The target is a conserved domain protein from Enterobacterales.

Target sequence: MKLIYCKFFKKKMPQLESQPFPGKLGKRIFYEISKEAWNFWIVQQTILINEKNIDVSSKENREFLMKKMEDFFFLK

Starting nanobody binder, numbered sequentially along the chain: EVQLVESGGGVVQPGGSLRLSCAASGFTISSAIMYWYRQAAGIERELIASISSFGIIYYVDSVKGRFTISRDNSENTMYLQMNSLRAEDTGLYYCAALRNPDSTSPFPTDPVYWGQGTLVTVSS

A model of the two together, with the target as the first chain:
């Protein structure tokens, strides 16, 4: 199990087993965000989707969620 | 069927203690990431503590040093020991579980399971 410095939890924690999605943000998350922080976001995203009744098949909604994810992990 | 049942909530004075339990059925808690969330009136649920399938524990700063998360795998139960309780700790406390913690999709692929919550009231 590979450890990385998780920028969200600010300590060394296990890394994701693979890049979670293609592209620059996916690569950044793979190297800077721990498996536990990623899974914490998944839980938070589920809350957001259910509370706002978000249809994830919509491109506009996926872009919204991707921005929320970036802010969650990297906005102070 | 997956179920999470919280218990142990109640009314306490500031400085008091409570121990919350989250009894799980339908899955093995040692294979999941387990979470405690709380929700005060008028705000969104917030994470307060978690324990990973590897035993890695996280607390938010506001509870660190006062709250202790633990689990008893033989009883399939997670606990939250809450000491030095304050008025701002008042809220509905939920446990939650993510059974398949190795998800690599940017969108949810497995359900997150939630308990019904147990109410903690800290009043002077």
């Amino acid at each position: 199990m590979k450890l990385i410095y998780c920028k969200f939890f600010k300590k060394k924690m296990p890394q994701l087993e693979s890049q979670p999605f293609p592209g620059k943000l996916g690569k950044r998350i793979f190297y800077e965000i721990s498996k536990e922080a990623w899974n914490f976001w998944i839980v938070q995203q589920t809350i957001l989707i259910n509370e706002k009744n978000i249809d994830v098949s919509s491109k506009e909604n996926r872009e919204f969620l991707m921005k929320k994810m970036e802010d969650f992990f990297f906005l102070k | 069927e997956v179920q999470l049942v919280e218990s142990g909530g109640g009314v306490v004075q500031p400085g008091g203690s409570l121990r919350l339990s989250c009894a799980a059925s339908g899955f093995t808690i040692s294979s999941a990431i387990m979470y405690w969330y709380r929700q005060a009136a008028g705000i969104e649920r917030e994470l307060i503590a978690s324990i990973s399938s590897f035993g890695i524990i996280y607390y938010v700063d506001s509870v660190k040093g006062r709250f202790t998360i633990s689990r008893d795998n033989s009883e399939n139960t997670m606990y939250l020991q809450m000491n030095s309780l304050r008025a701002e700790d008042t809220g509905l406390y939920y446990c939650a579980a993510l059974r398949n913690p190795d998800s690599t999709s940017p969108f949810p692929t497995d359900p997150v399971y939630w308990g019904q919550g147990t109410l903690v009231t800290v009043s002077s």

Every structure and every effect on binding here is a prediction model's judgment of the interface, not a measurement.

What do p.Pro106Ile and p.Phe107Tyr do in the binder's CDR3 loop, which has no reliable contacts to start with? Predicted binding is reduced. Neither design can be placed confidently on the target, so the cause is unclear. The start remains the reference, the best design so far.

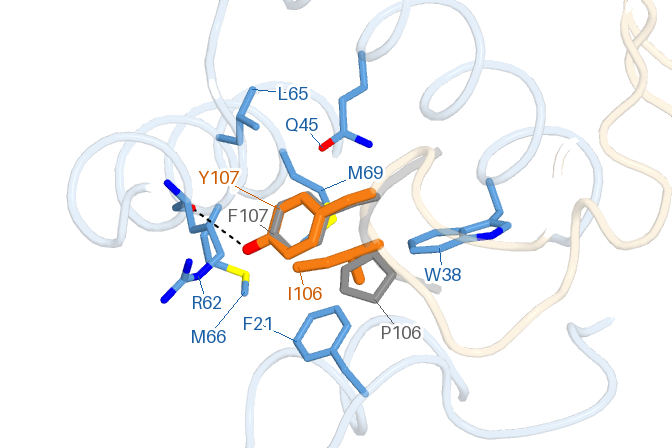
Edits p.Pro106Ile and p.Phe107Tyr near target Phe21, Gln45 and Leu65, with old side chains gray, new ones orange and target residues blue. In every panel, a dashed line is a polar contact in that particular model; a bond that most other predictions lack is treated as absent in the text.

How does p.Ile56Leu in CDR2 fare with p.Asp102Ile and p.Val112Tyr in CDR3, again with no known partners? This mutant also reduces predicted binding. Its placement stays uncertain, leaving no contacts to explain why.

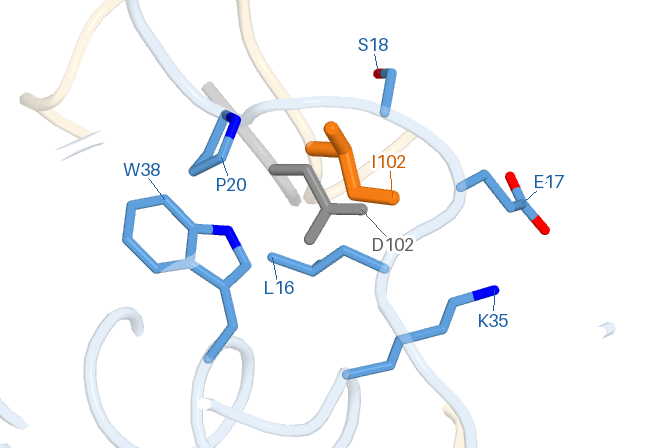
Edit p.Asp102Ile, overlaid near target Leu16, Glu17 and Lys35.

What follows from p.Ile33Ser, p.Ser53Asp and p.Ser103Val, one edit in each CDR of the still unplaced binder? Predicted binding improves, and this mutant becomes the reference. Ser33 hydrogen-bonds to target Asn39, Asp53 forms a salt bridge with target Lys35, and Val103 nestles against target Leu16, Pro20 and Trp38. Each side chain seems to suit its surroundings (polar, charged and hydrophobic, respectively), but none can take sole credit.

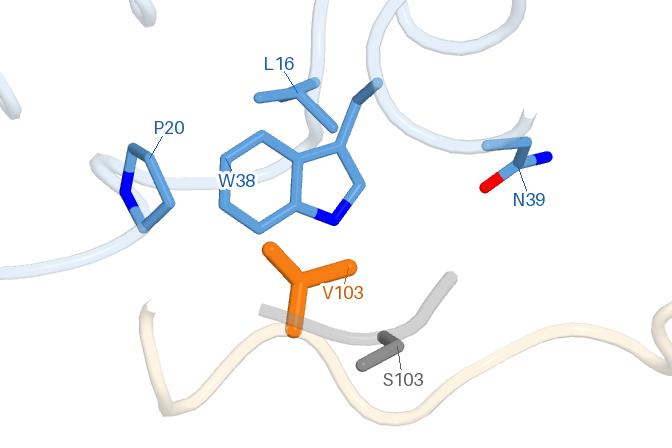
Edit p.Ser103Val beside target Leu16, Pro20 and Trp38.

Binder Leu98 rests on target Asn39, Ile42 and Val43, and binder Val112 on target Val43 and Thr46. What happens with p.Leu98Trp and p.Val112Ser? Predicted binding drops sharply, and the binder loses its clear placement. Tryptophan may crowd the target helix, while serine probably gives up hydrophobic contact.

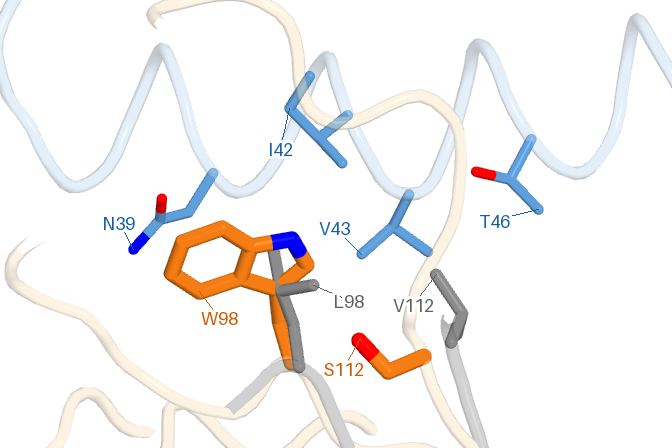
Edits p.Leu98Trp and p.Val112Ser, overlaid near target Ile42, Val43 and Thr46.

What about p.Asn100Gln and p.Val103Ser, where the asparagine grazes target Lys35 and the valine meets target Leu16, Pro20 and Trp38? The pair reduces predicted binding and leaves the docking uncertain. Serine plausibly covers that hydrophobic patch poorly, though Gln100 may share the blame.

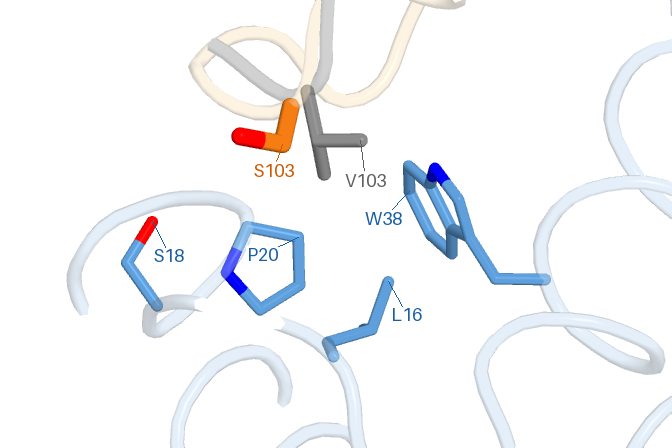
Edit p.Val103Ser beside target Leu16, Pro20 and Trp38.

Binder Ile56 touches target Pro14. In CDR3, Pro106 meets target Phe21, Met66 and Gln45, while Phe107 lies against target Val56, Arg62, Leu65 and Met66. How do p.Ile56Asn, p.Pro106Val and p.Phe107Trp fare? Predicted binding is reduced, with no dependable pose. Added polarity, a looser loop or the larger ring could each be responsible.

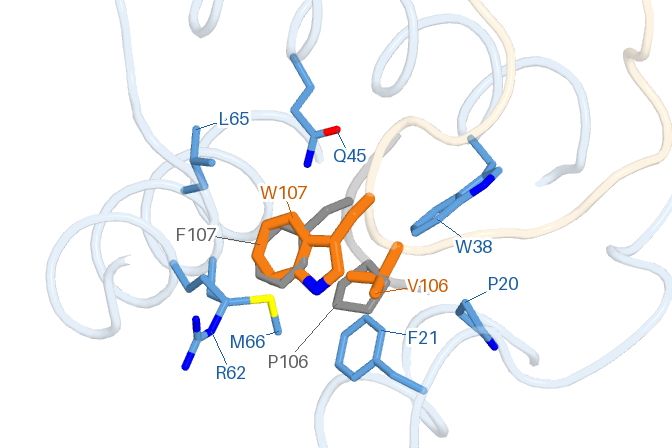
Edits p.Pro106Val and p.Phe107Trp near target Phe21, Leu65 and Met66.

Do p.Ile57Tyr and p.Pro101Thr matter, given that the isoleucine brushes target Lys11 and the proline leans on target Asn39? Predicted binding is essentially unchanged, and the reference stays. Neither new residue holds a lasting contact. Binder Ser50 and Tyr58 now reach target Phe40, but binder Asp102 nears the like-charged target Glu17, so gains and losses may cancel.

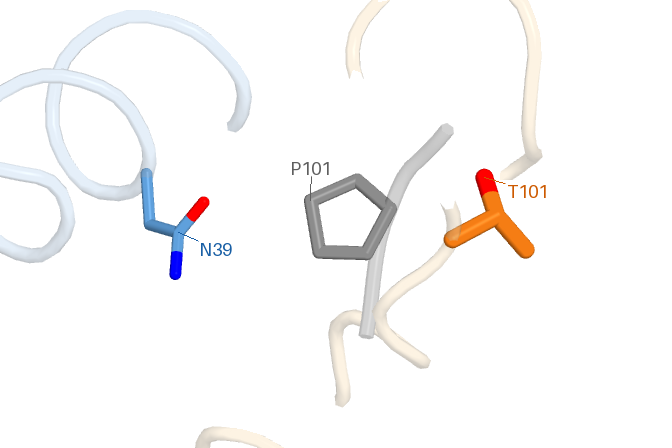
Edit p.Pro101Thr beside target Asn39.

Binder Ser33 and Ser52 hydrogen-bond to target Asn39 and Glu36, respectively. What comes of p.Ser33Arg and p.Ser52His? A large reduction in predicted binding follows, and the complex becomes uncertain. Although arginine could complement the glutamate's charge, these sites probably lack room for big side chains.

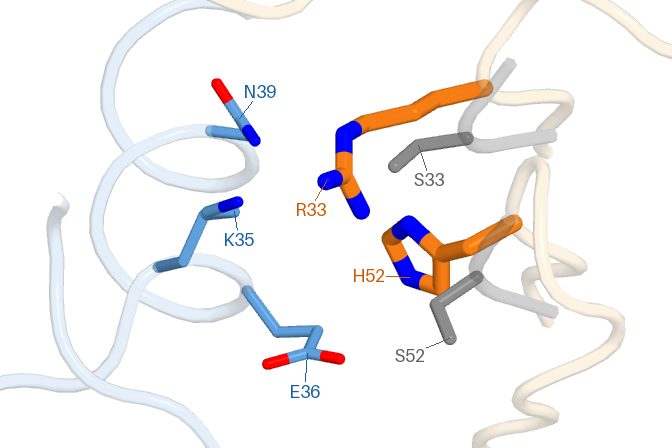
Edits p.Ser33Arg and p.Ser52His near target Lys35, Glu36 and Asn39.

What if p.Pro108Ser replaces a proline touching target Gln45 and Ile49, while p.Val112Tyr replaces the valine on target Val43 and Thr46? Predicted binding is greatly reduced, and no trustworthy pose remains. Both serine and tyrosine at binder position 112 have now accompanied losses, suggesting a preference for a compact hydrophobic residue, though neither was tested alone.

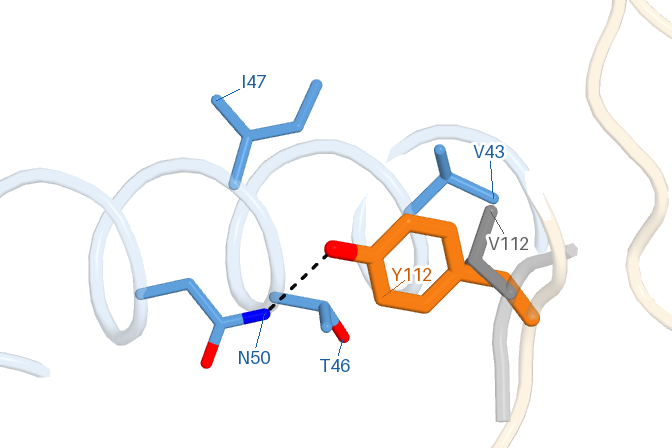
Edit p.Val112Tyr near target Val43, Thr46 and Ile47.

Binder Asp53 pairs with target Lys35, and binder Phe54 touches target Met1. What does shifting the charge with p.Asp53Ser and p.Phe54Asp do? It leaves predicted binding about level, so the edits are not kept. Asp54 takes over the salt bridge as Ser53 lets go, which may explain the tie, although binder Val103 also loses target Pro20 and Trp38.

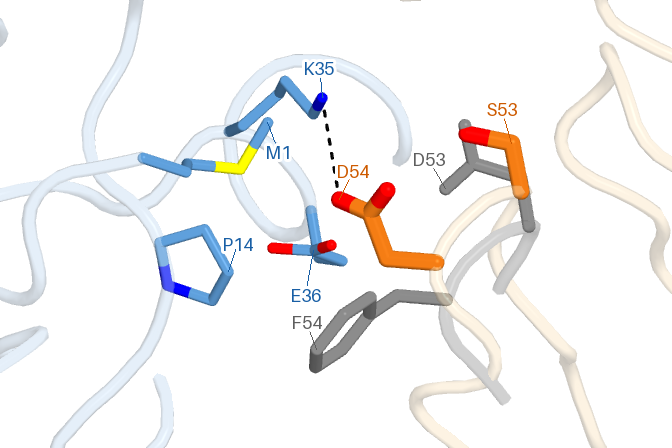
Edits p.Asp53Ser and p.Phe54Asp near target Met1 and Lys35.

Binder Ser50 has no consistent partner, while binder Phe107 meets target Val56, Arg62, Leu65 and Met66. Where do p.Ser50Ile and p.Phe107Tyr lead? They improve predicted binding, giving a new reference. Ile50 reaches target Phe9, Glu36 and Phe40, and binder Ser33 and Tyr35 gain hydrogen bonds to that glutamate. Tyr107 keeps the old ring's partners except Met66. Filling space beside the two target phenylalanines is a likely benefit, but the edits are not separated.

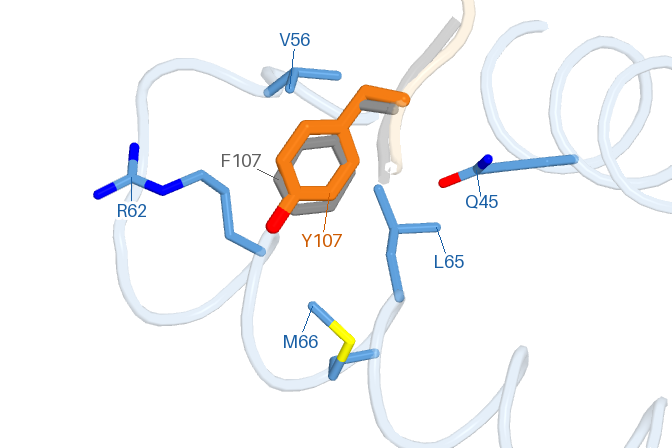
Edit p.Phe107Tyr among target Val56, Arg62, Leu65 and Met66.

What happens under p.Pro106Phe and p.Pro108Ala, when the first proline contacts target Phe21, Met66 and Gln45, and the second target Gln45, Thr46 and Ile49? Predicted binding falls. Phe106 touches target Phe21, Leu65, Met66 and Met69, while Ala108 meets target Ile42 and makes a backbone hydrogen bond to target Gln45. Binder Val103 loses target Trp38, however, so the loop shape set by the prolines may matter more than the added contacts.

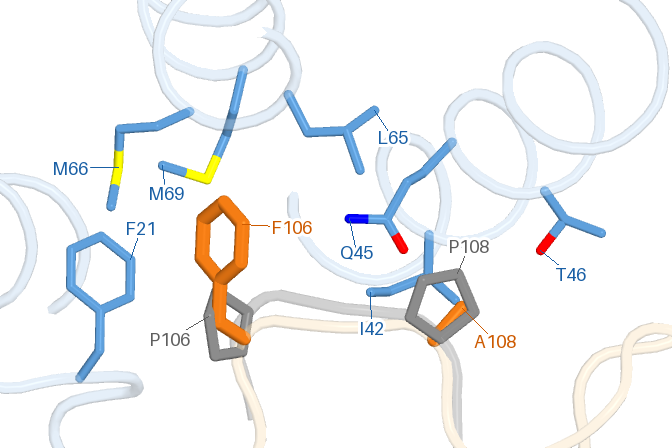
Edits p.Pro106Phe and p.Pro108Ala near target Phe21, Ile42, Gln45 and Met66.

Binder Tyr107 sits against target Val56, Arg62 and Leu65, and binder Pro108 against target Gln45, Thr46 and Ile49. How do p.Tyr107His and p.Pro108Lys compare? Predicted binding is much reduced, and the binder's position becomes unclear. A more polar ring and a flexible, charged side chain probably suit this largely hydrophobic surface poorly.

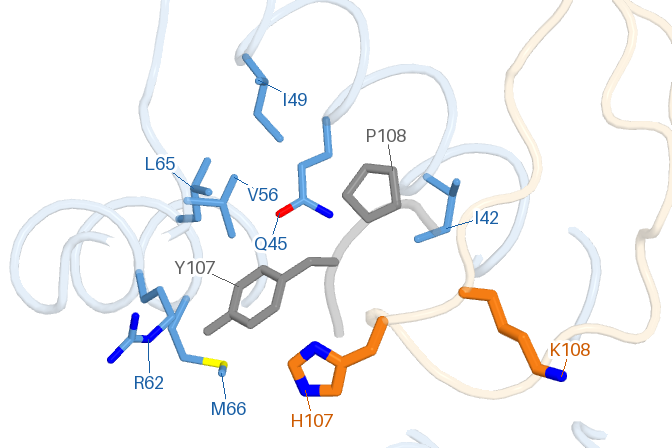
Edits p.Tyr107His and p.Pro108Lys, overlaid near target Gln45, Ile49 and Arg62.

Binder Ser33 bonds to target Glu36 and Asn39, while binder Val103 and Tyr107 cover the patches around target Trp38 and Leu65. What results from p.Ser33Asn, p.Val103Ser and p.Tyr107Phe? Predicted binding falls steeply, with no reliable placement. Phe107 served in an earlier reference, so suspicion leans toward crowding at binder position 33 or lost hydrophobic contact at 103.

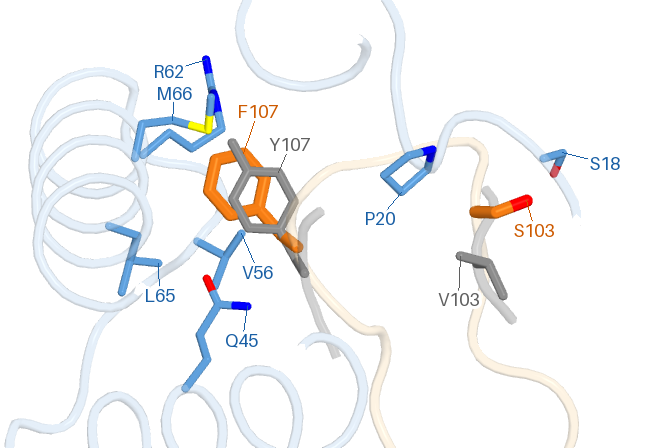
Edits p.Tyr107Phe and p.Val103Ser near target Pro20, Arg62 and Leu65.

What do p.Pro101Leu and p.Tyr107Thr do, replacing the proline on target Asn39 and the ring on target Val56, Arg62 and Leu65? They strongly reduce predicted binding. Neither new residue stays in touch with the target, and binder Ser33, Phe54 and Pro108 lose target Asn39, Met1 and Gln45, respectively. Threonine is probably too short to stand in for the ring.

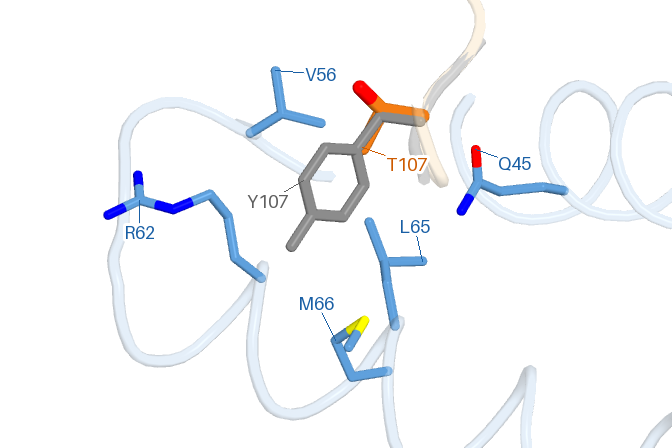
Edit p.Tyr107Thr near target Val56, Arg62 and Leu65.

Binder Phe54 contacts target Met1 and Pro14, and binder Ser105 skims target Pro20 and Trp38. What is the effect of p.Phe54Asp and p.Ser105Asp? Predicted binding is improved, and this mutant becomes the reference. Asp54 forms a salt bridge with target Lys35, this time alongside binder Asp53, suggesting that adding a charge helps more than moving one.

Asp105 finds no stable partner but may reshape CDR3. Binder Pro106 trades target Phe21 and Met66 for Trp38, and binder Tyr107 gains contact with target Gln45 and a hydrogen bond to the backbone of target Arg62. Binder Ser33 loses its bond to target Asn39.

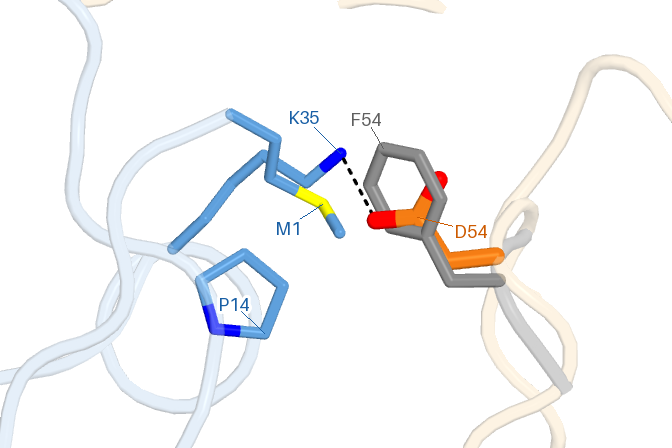
Edit p.Phe54Asp near target Met1, Pro14 and Lys35.

Binder Tyr35 bonds to target Glu36 and rests on target Phe40 and Val43, while binder Ile50 meets target Phe9, Glu36 and Phe40. How do p.Tyr35Ser and p.Ile50Lys turn out? Predicted binding is heavily reduced, and the pose becomes uncertain. Losing the ring and placing a charge beside Phe40 probably costs more than lysine could gain from Glu36.

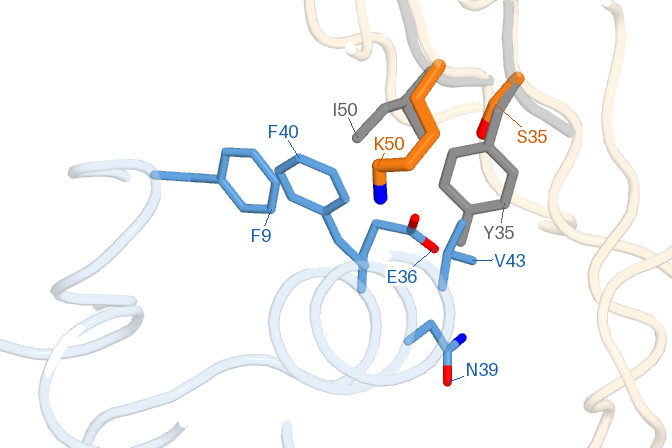
Edits p.Tyr35Ser and p.Ile50Lys, overlaid near target Phe9, Glu36 and Phe40.

The best design overall carries p.Ile33Ser, p.Ser50Ile, p.Ser53Asp, p.Phe54Asp, p.Ser103Val, p.Ser105Asp and p.Phe107Tyr. Its predicted binding is greatly improved over the start, and its interface is modelled with moderate confidence.

Final sequence: EVQLVESGGGVVQPGGSLRLSCAASGFTISSASMYWYRQAAGIERELIAIISDDGIIYYVDSVKGRFTISRDNSENTMYLQMNSLRAEDTGLYYCAALRNPDVTDPYPTDPVYWGQGTLVTVSS

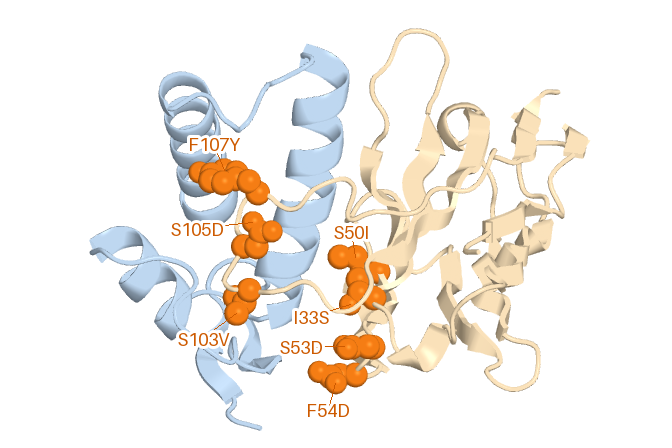
The final complex, with the target pale blue, the binder pale orange and side chains that differ from the start as orange spheres.

The predictions favor a binder that covers the target's helical face from Lys35 to Ile47 and the patches beside it. At the polar end, they favor aspartates at binder positions 53 and 54 for target Lys35, and small Ser33 and Ser52 beside target Glu36. Binder Tyr35 and Ile50 supply aromatic and aliphatic cover for target Phe40. Moderately sized hydrophobic residues at binder positions 98 and 112 flank target Val43, joined by framework Tyr37 and Trp114. Elsewhere in CDR3, the preference is for Val103 against the target's Trp38 patch, prolines at 106 and 108, and a tyrosine-sized ring at 107 against target Val56, Arg62 and Leu65.

The predictions disfavor bulk at binder positions 33, 52, 98 and 112, small polar residues at 35, 103, 107 and 112, and lysine at 50 or 108. Because every mutant combines edits, these preferences for single positions remain inferences.